Side-chain recognition between a nanobody and a RelE/ParE family toxin

The target was a RelE/ParE family toxin of a type II toxin-antitoxin system, from the Bacteroidota/Chlorobiota group: MATIYWSDLAKKDYWNNIDYLLEEWTVVEASNFIERVDEYLNIISKKPKTFLNTKYKNVHAVPVIPQITLFYRIIDKKNIELVRFWNNAKNPNSFHF

The starting binder was a nanobody, numbered here sequentially along its chain: QVQLQESGGGLVQAGGSLRLSCAASGRTSLPFDMGWFRQAPGKEREFVAAIRWTGGSTNYADSVKGRFTISRDNAKNTVYLQMNSLKPEDTAVYYCAADYFPGGGGDYDYWGQGTQVTVSS

Structure prediction before any mutation:
């Protein structure tokens, strides 16, 4: 199993997305997001290449809920970095990492 | 910011019971995982118990299994540690800790101030 590391940007995104879900949706949606992230990180730690390969080197993407997409980077066989939790409603031109 | 505040510590006789509380407040009250740790004088801080906020899965140190129970109250954003059959070796400062990020494996970023538990023989 690979170790999951949270970048500072991923941590900030995670907090901001929970706030978004609490404000614009419900506490149920926020709780579901937390559970879905845990589920996907378990899959990723066991099989890092499972989800969509992006145009960025070693970066993969998965919608953990319809509103929010996780971007992660495979550092090596034992190490994975979470890069972003992108809110799909945001302008894609502002996407950076 | 996340703030954690412990309460419920005190002096208790061996064989007695005590319930600790930890209230989480701040920007969000939805941690991934909350835990209790303890530190006796001259010893390293050790894990006691943890509970996942969503789903409710629990985990205990071997030294407390069957005697301690961790639980939560979502309405109060509070986690509890029910300590039964207390022994003098349970004497320590008990700390509440929160992990807000799944997959971190015991990487607790937020800590309370601690509450003293003293078990007399």
């Amino acid at each position: 199993m690979a170790t999951i590391y949270w970048s500072d940007l991923a941590k900030k995104d995670y907090w901001n997305n929970i706030d978004y879900l609490l404000e614009e949706w419900t506490v149920v949606e926020a709780s579901n997001f937390i559970e879905r992230v845990d589920e996907y990180l378990n899959i990723i730690s066991k099989k890092p290449k499972t989800f969509l390969n992006t145009k960025y080197k070693n970066v993969h993407a998965v919608p953990v809920i319809p509103q929010i997409t996780l971007f992660y980077r495979i550092i090596d066989k034992k190490n994975i970095e979470l890069v972003r939790f992108w809110n799909n409603a945001k302008n894609p031109n502002s996407f950076h990492f | 910011q996340v703030q954690l505040q412990e309460s419920g510590g005190g002096l208790v006789q061996a064989g007695g019971s005590l319930r600790l509380s930890c209230a989480a407040s701040g920007r969000t009250s939805l941690p991934f995982d909350m835990g209790w740790f303890r530190q006796a004088p001259g010893k390293e801080r050790e894990f006691v118990a943890a509970i996942r906020w969503t789903g409710g899965s629990t985990n205990y140190a071997d030294s407390v299994k069957g005697r301690f129970t961790i639980s939560r109250d979502n309405a109060k954003n509070t986690v509890y540690l029910q300590m039964n059959s207390l022994k003098p070796e349970d004497t320590a400062v008990y700390y509440c800790a929160a992990d807000y990020f799944p997959g971190g494996g015991g990487d607790y970023d937020y800590w309370g101030q601690g509450t003293q538990v003293t078990v007399s023989s």

The site was mostly helical, with a strand contributing target W6. From the binder's CDR3, F101 lay against target W6, K11, Y14 and W15, while P102 touched W6, Y14, V37 and D38 and made a backbone hydrogen bond to W6. Binder R27 in CDR1 and R52 in CDR2 formed salt bridges with target D19 and D38, respectively. All structures and effects on binding described here were computed, not measured. Each mutant was compared with the current lead, initially the starting nanobody.

G103Y, in CDR3, was predicted to destabilize the complex severely. The glycine had only grazed target I4 and L41, and the tyrosine mutant had no reliable binding pose. Glycine needs little room and permits unusual backbone angles, and either property may have mattered here.

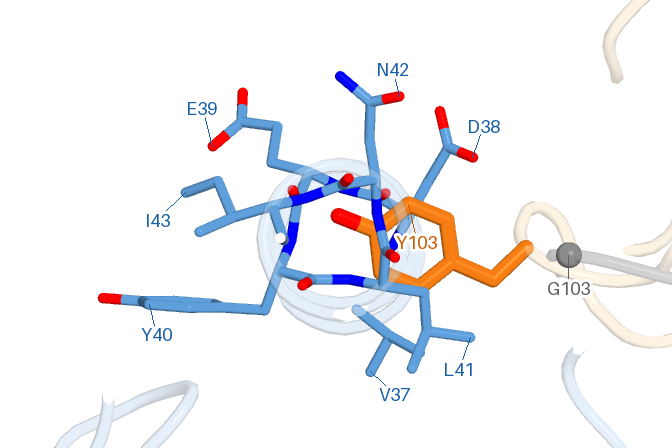
G103Y overlaid on the earlier pose near target V37, D38 and L41, with the old side chain gray, the new one orange and target residues blue. Throughout, dashed lines are the polar contacts of just the one model drawn; a bond that most other predictions lack is treated as absent in the text.

The predicted effect of T28D, in CDR1, was negative. The threonine had made marginal contact with target L22, and the mutant could not be placed with confidence. A carboxylate may have been unwelcome near that leucine and the acidic target D19.

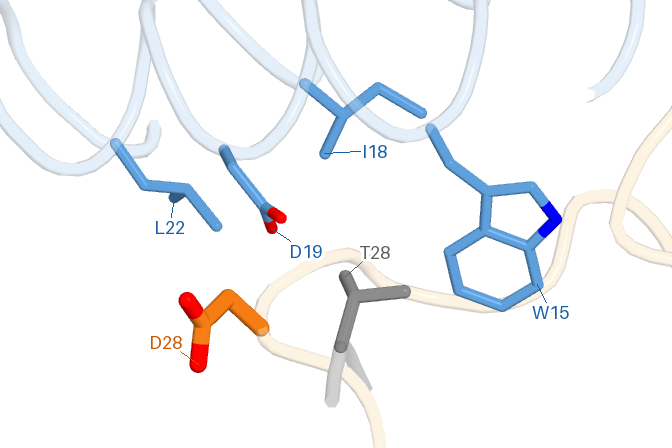
T28D overlaid on the earlier pose, with target W15, I18, D19 and L22.

L30R, also in CDR1, was predicted to destabilize the complex. The leucine had rested on target L22 and I34, whereas the arginine mutant's position was uncertain. Bringing a charged group onto this nonpolar patch probably cost hydration without offering a partner in return.

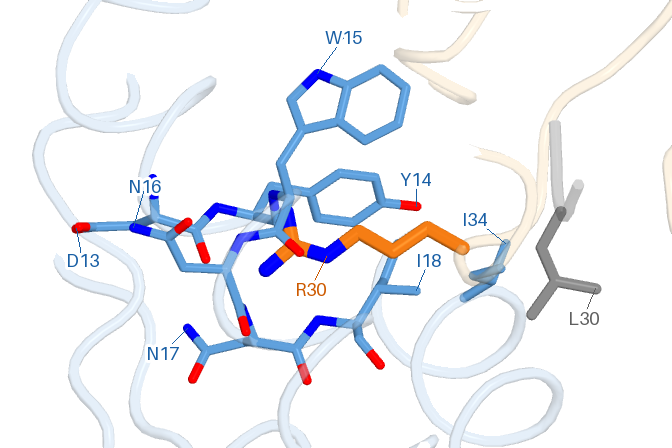
L30R overlaid on the earlier pose, with target W15, I18 and I34.

Together, G55I in CDR2 and G103D in CDR3 had a strongly negative predicted effect. Binder G55 had no consistent target contact, and G103 lay at the margin of target I4 and L41. No dependable pose emerged. Both replacements removed a flexible glycine, and their contributions could not be separated.

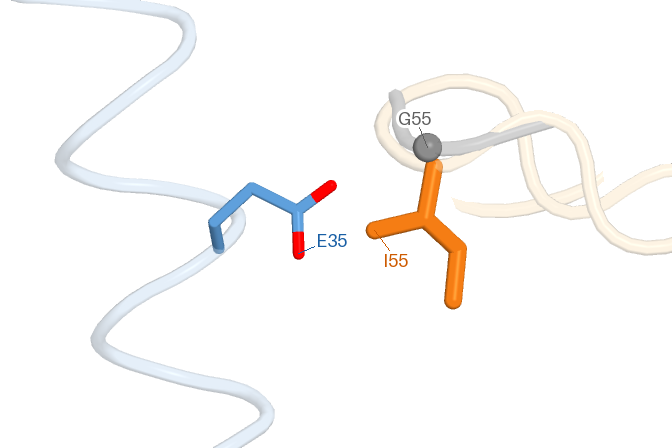
G55I overlaid on the earlier pose, with target E35.

The combination of F32P in CDR1 and Y100R in CDR3 was predicted to be highly destabilizing. Binder F32 had leaned on target D38, and Y100 on target W15. Without these two rings the binding mode was unresolved. Lost aromatic packing, the backbone constraint of proline or the new charge could each have contributed.

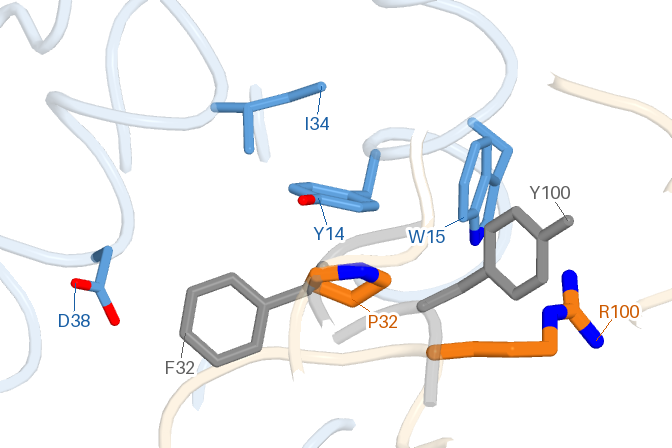
F32P and Y100R, with target Y14, W15, I34 and D38.

For F101N, the predicted effect was large and negative. The phenylalanine had occupied the surface formed by target W6, K11, Y14 and W15, and the asparagine mutant yielded no trustworthy pose. A short, polar amide was presumably a poor substitute among aromatic rings and the hydrocarbon stem of a lysine.

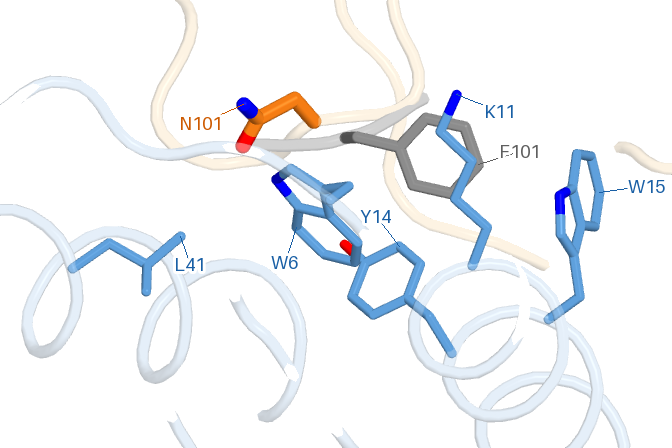
F101N overlaid on the earlier pose, with target W6, K11, Y14 and W15.

F101M left predicted stability essentially unchanged, and it was not kept. Methionine retained the contacts with target W6, K11 and Y14 but not W15, against which binder R27 also stopped packing. Meanwhile, binder L30 reached target A30, and Y100 gained a backbone hydrogen bond to target Y14. A long, flexible, nonpolar chain could apparently stand in for the ring, perhaps helped by these adjustments.

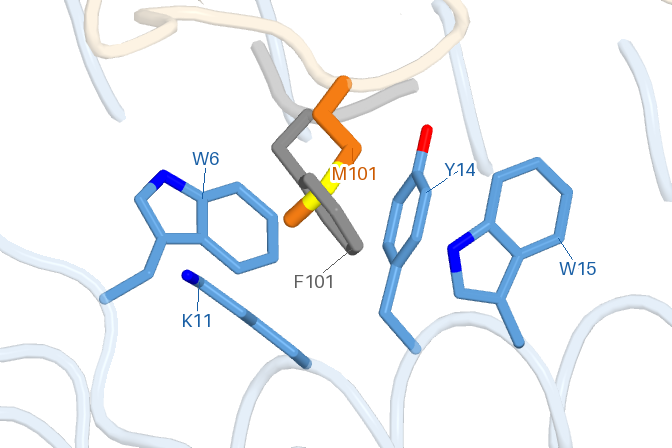
F101M, with target W6, K11, Y14 and W15.

Pairing L30I with Y100R had a negative predicted effect. The original leucine had touched target L22 and I34, and the tyrosine target W15, but the mutant's contacts could not be assigned reliably. Exchanging an aromatic ring for a charge was the more drastic chemical change, although this pair alone could not show which replacement was responsible.

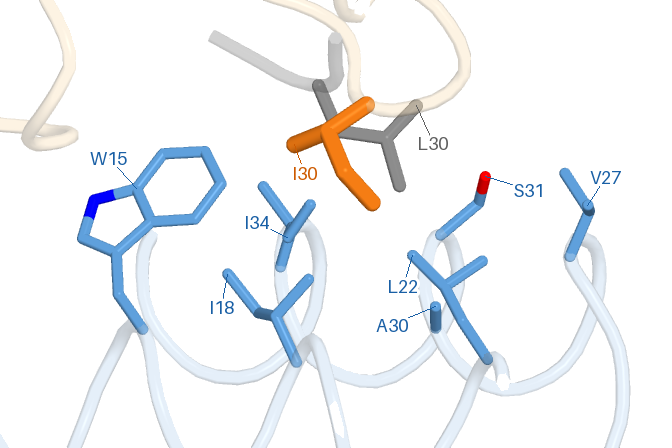
L30I, with target I18, L22, A30 and I34.

T54I, in CDR2, was predicted to stabilize the complex, and this mutant became the current lead. Threonine had made no lasting contact, whereas isoleucine packed against target S31, I34 and E35. Both side chains branch at the beta carbon, so the replacement probably preserved the local shape while extending nonpolar surface onto the target helix.

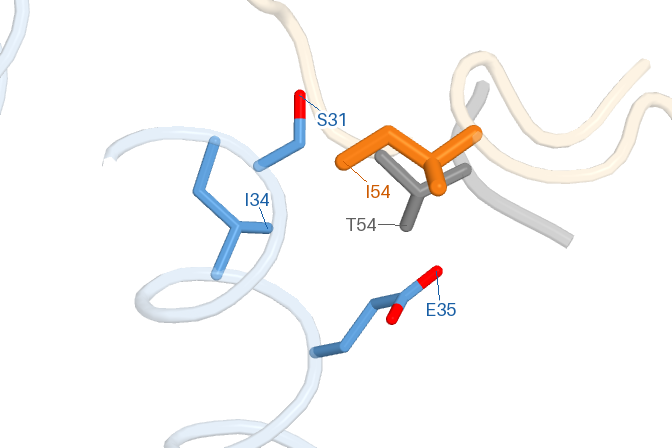
T54I, with target S31, I34 and E35.

F32Y had a sharply negative predicted effect. In the current lead, the phenylalanine lay against both target I34 and D38, and adding a hydroxyl left no convincing pose. The ring's tip may have had too little room, or no suitable hydrogen-bonding geometry, in a region where binder R52 already engaged D38.

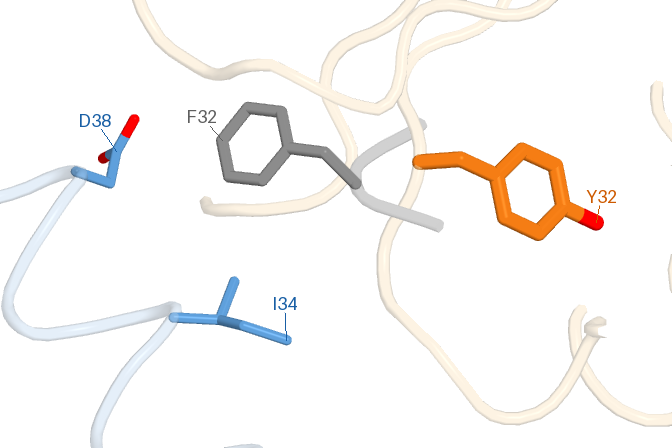
F32Y, with target I34 and D38.

For Y110F, at the end of CDR3, the predicted effect was positive, and the replacement joined T54I in the current lead. The tyrosine had touched target W15, but the phenylalanine made no persistent target contact, and binder V2 also lost its contact with W15. The contacts therefore did not explain the gain.

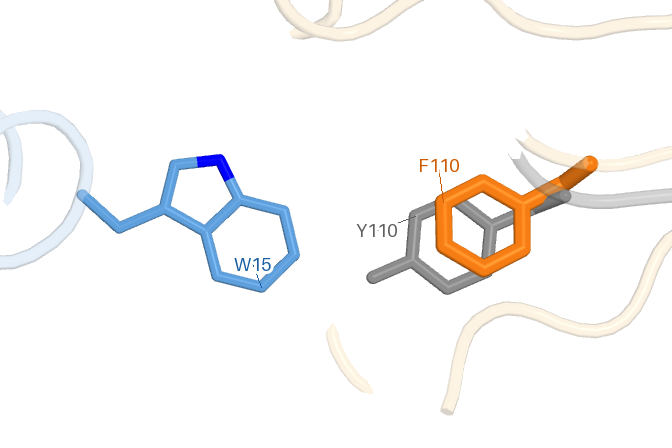
Y110F, with target W15.

F101I was predicted to destabilize the complex greatly. Isoleucine still met target W6 and Y14 but lost K11 and W15. Since methionine had been tolerated, nonpolar character alone seemed insufficient. The position probably also required reach, which the shorter, branched isoleucine lacked.

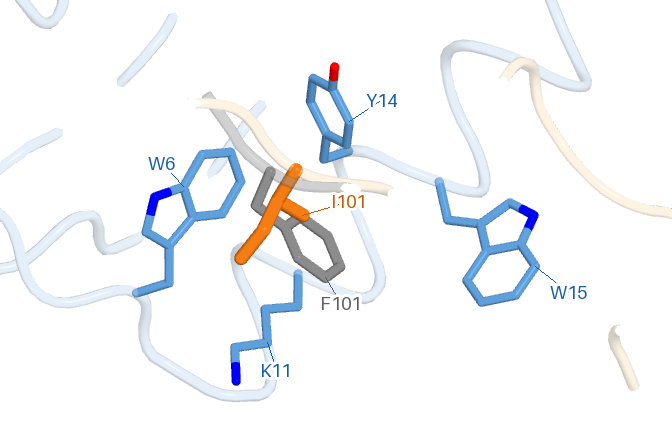
F101I, with target W6, K11, Y14 and W15.

The predicted effect of I54R was strongly negative. Arginine exchanged the isoleucine's contacts with target S31 and I34 for one with D38, while remaining against E35. It formed no salt bridge with either acid. Binder R52 also lost its bridge to D38, and F32 came away from target I34. The new arginine appeared to disturb an existing ion pair as well as the nonpolar packing.

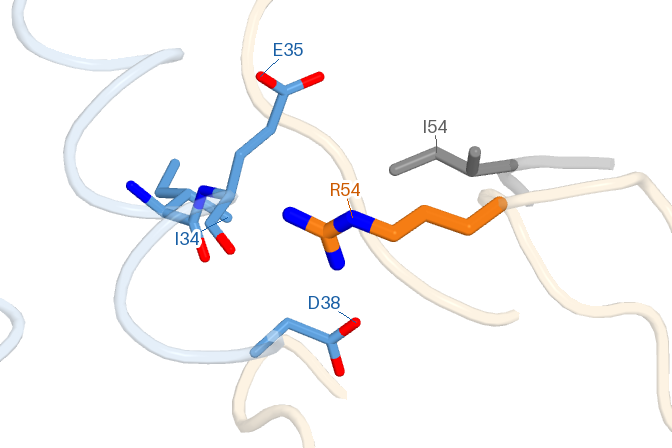
I54R, with the earlier binder overlaid on the new pose, beside target I34, E35 and D38.

F32Y combined with R52V was predicted to destabilize the complex heavily. This time the tyrosine kept the ring's contacts with target I34 and D38 and hydrogen bonded to D38, while valine lost the arginine's salt bridge and had no stable contact. Elsewhere, binder V2 regained target W15, and S29 hydrogen bonded to target D19. Removing the arginine may have made room for the hydroxyl, but the new contacts did not rescue the mutant. Because F32Y had also fared badly alone, the cost of R52V itself remained uncertain.

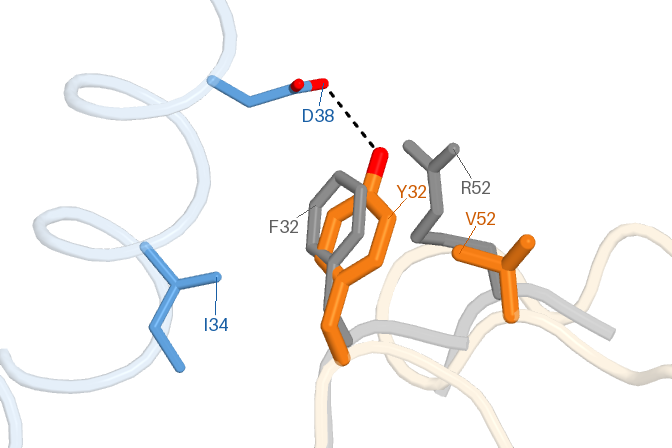
F32Y and R52V, with target I34 and D38.

A large negative effect was predicted for R27W. The arginine had served two purposes, lying against target W15 and pairing with target D19. The mutant had no well-defined pose. Tryptophan could in principle pack against another ring, but it could not supply the charge, and its rigid bulk may have fitted poorly.

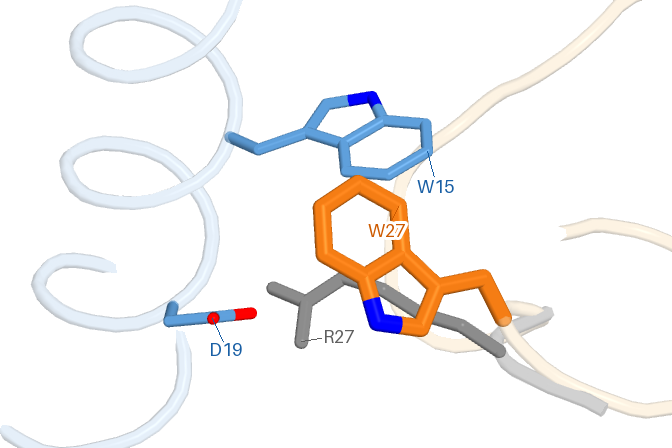
R27W overlaid on the earlier pose, with target W15 and D19.

L30I together with G104R, in CDR3, was predicted to stabilize the complex, and both replacements entered the current lead. Leucine had by then touched only target I34, whereas isoleucine covered I18, L22 and I34. The glycine had lacked a consistent contact, but arginine lay against target W6, although near the like charge of target K11. Broader packing at either position could have accounted for the gain, so neither could be credited alone. The result also suggested that Y100R had been the liability in the earlier pairing with L30I.

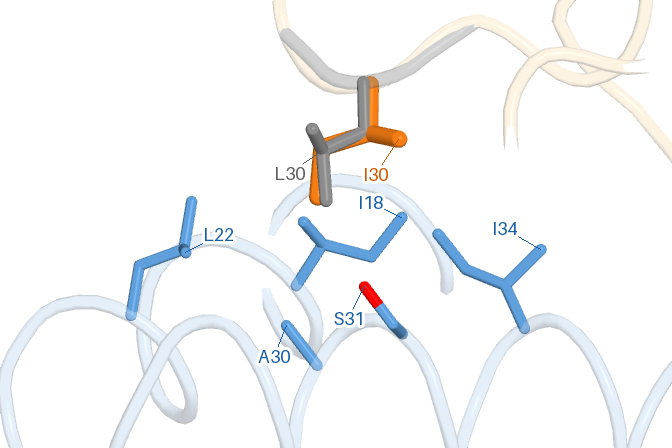
L30I, with target I18, L22 and I34.

G103D on its own had a severely negative predicted effect. The glycine had skirted target I4, D38 and L41, and the aspartate mutant could not be positioned reliably. Repulsion from D38 was possible, but uncharged tyrosine had also done badly here. A need for glycine's small size or backbone freedom would explain both results.

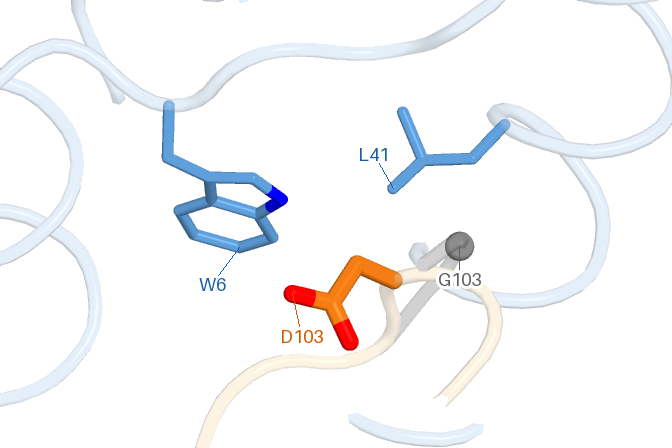
G103D, with target W6 and L41.

The best design carried L30I, T54I, G104R and Y110F. Its interface was modelled with confidence, and its predicted binding was far better than that of the starting nanobody: QVQLQESGGGLVQAGGSLRLSCAASGRTSIPFDMGWFRQAPGKEREFVAAIRWIGGSTNYADSVKGRFTISRDNAKNTVYLQMNSLKPEDTAVYYCAADYFPGRGGDYDFWGQGTQVTVSS

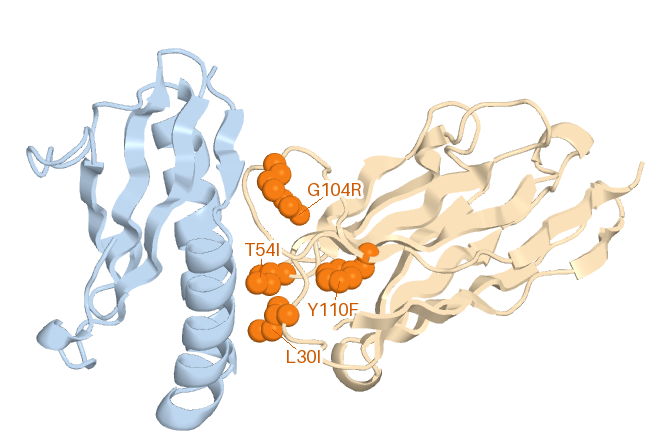
The whole final complex, with the target pale blue, the binder pale orange and the side chains that differ from the start as orange spheres.

The predictions favored a binder that covered the target's aromatic cluster and adjoining nonpolar helix surface, with arginines paired to D19 and D38. Binder position 101 needed a nonpolar side chain with reach, phenylalanine or methionine, against target W6, K11 and Y14. Beside it, P102 supplied packing and a backbone hydrogen bond to W6, though it was never varied. Around target I34, the preferred arrangement was isoleucine at binder position 54, phenylalanine at 32 and an aliphatic residue at 30. Binder R27 and Y100 lay against target W15, and R27 and R52 held the salt bridges, although Y100 and R52 were only replaced in pairs. The best design also had phenylalanine at 110, for reasons the contacts left unclear, and arginine at 104, whose separate value was unknown.

In the binder, the predictions disfavored asparagine or isoleucine at 101, arginine at 30 or 54, aspartate at 28, tryptophan at 27 and tyrosine at 32. They also favored keeping G103, which tolerated neither replacement tried despite making so little contact with the target.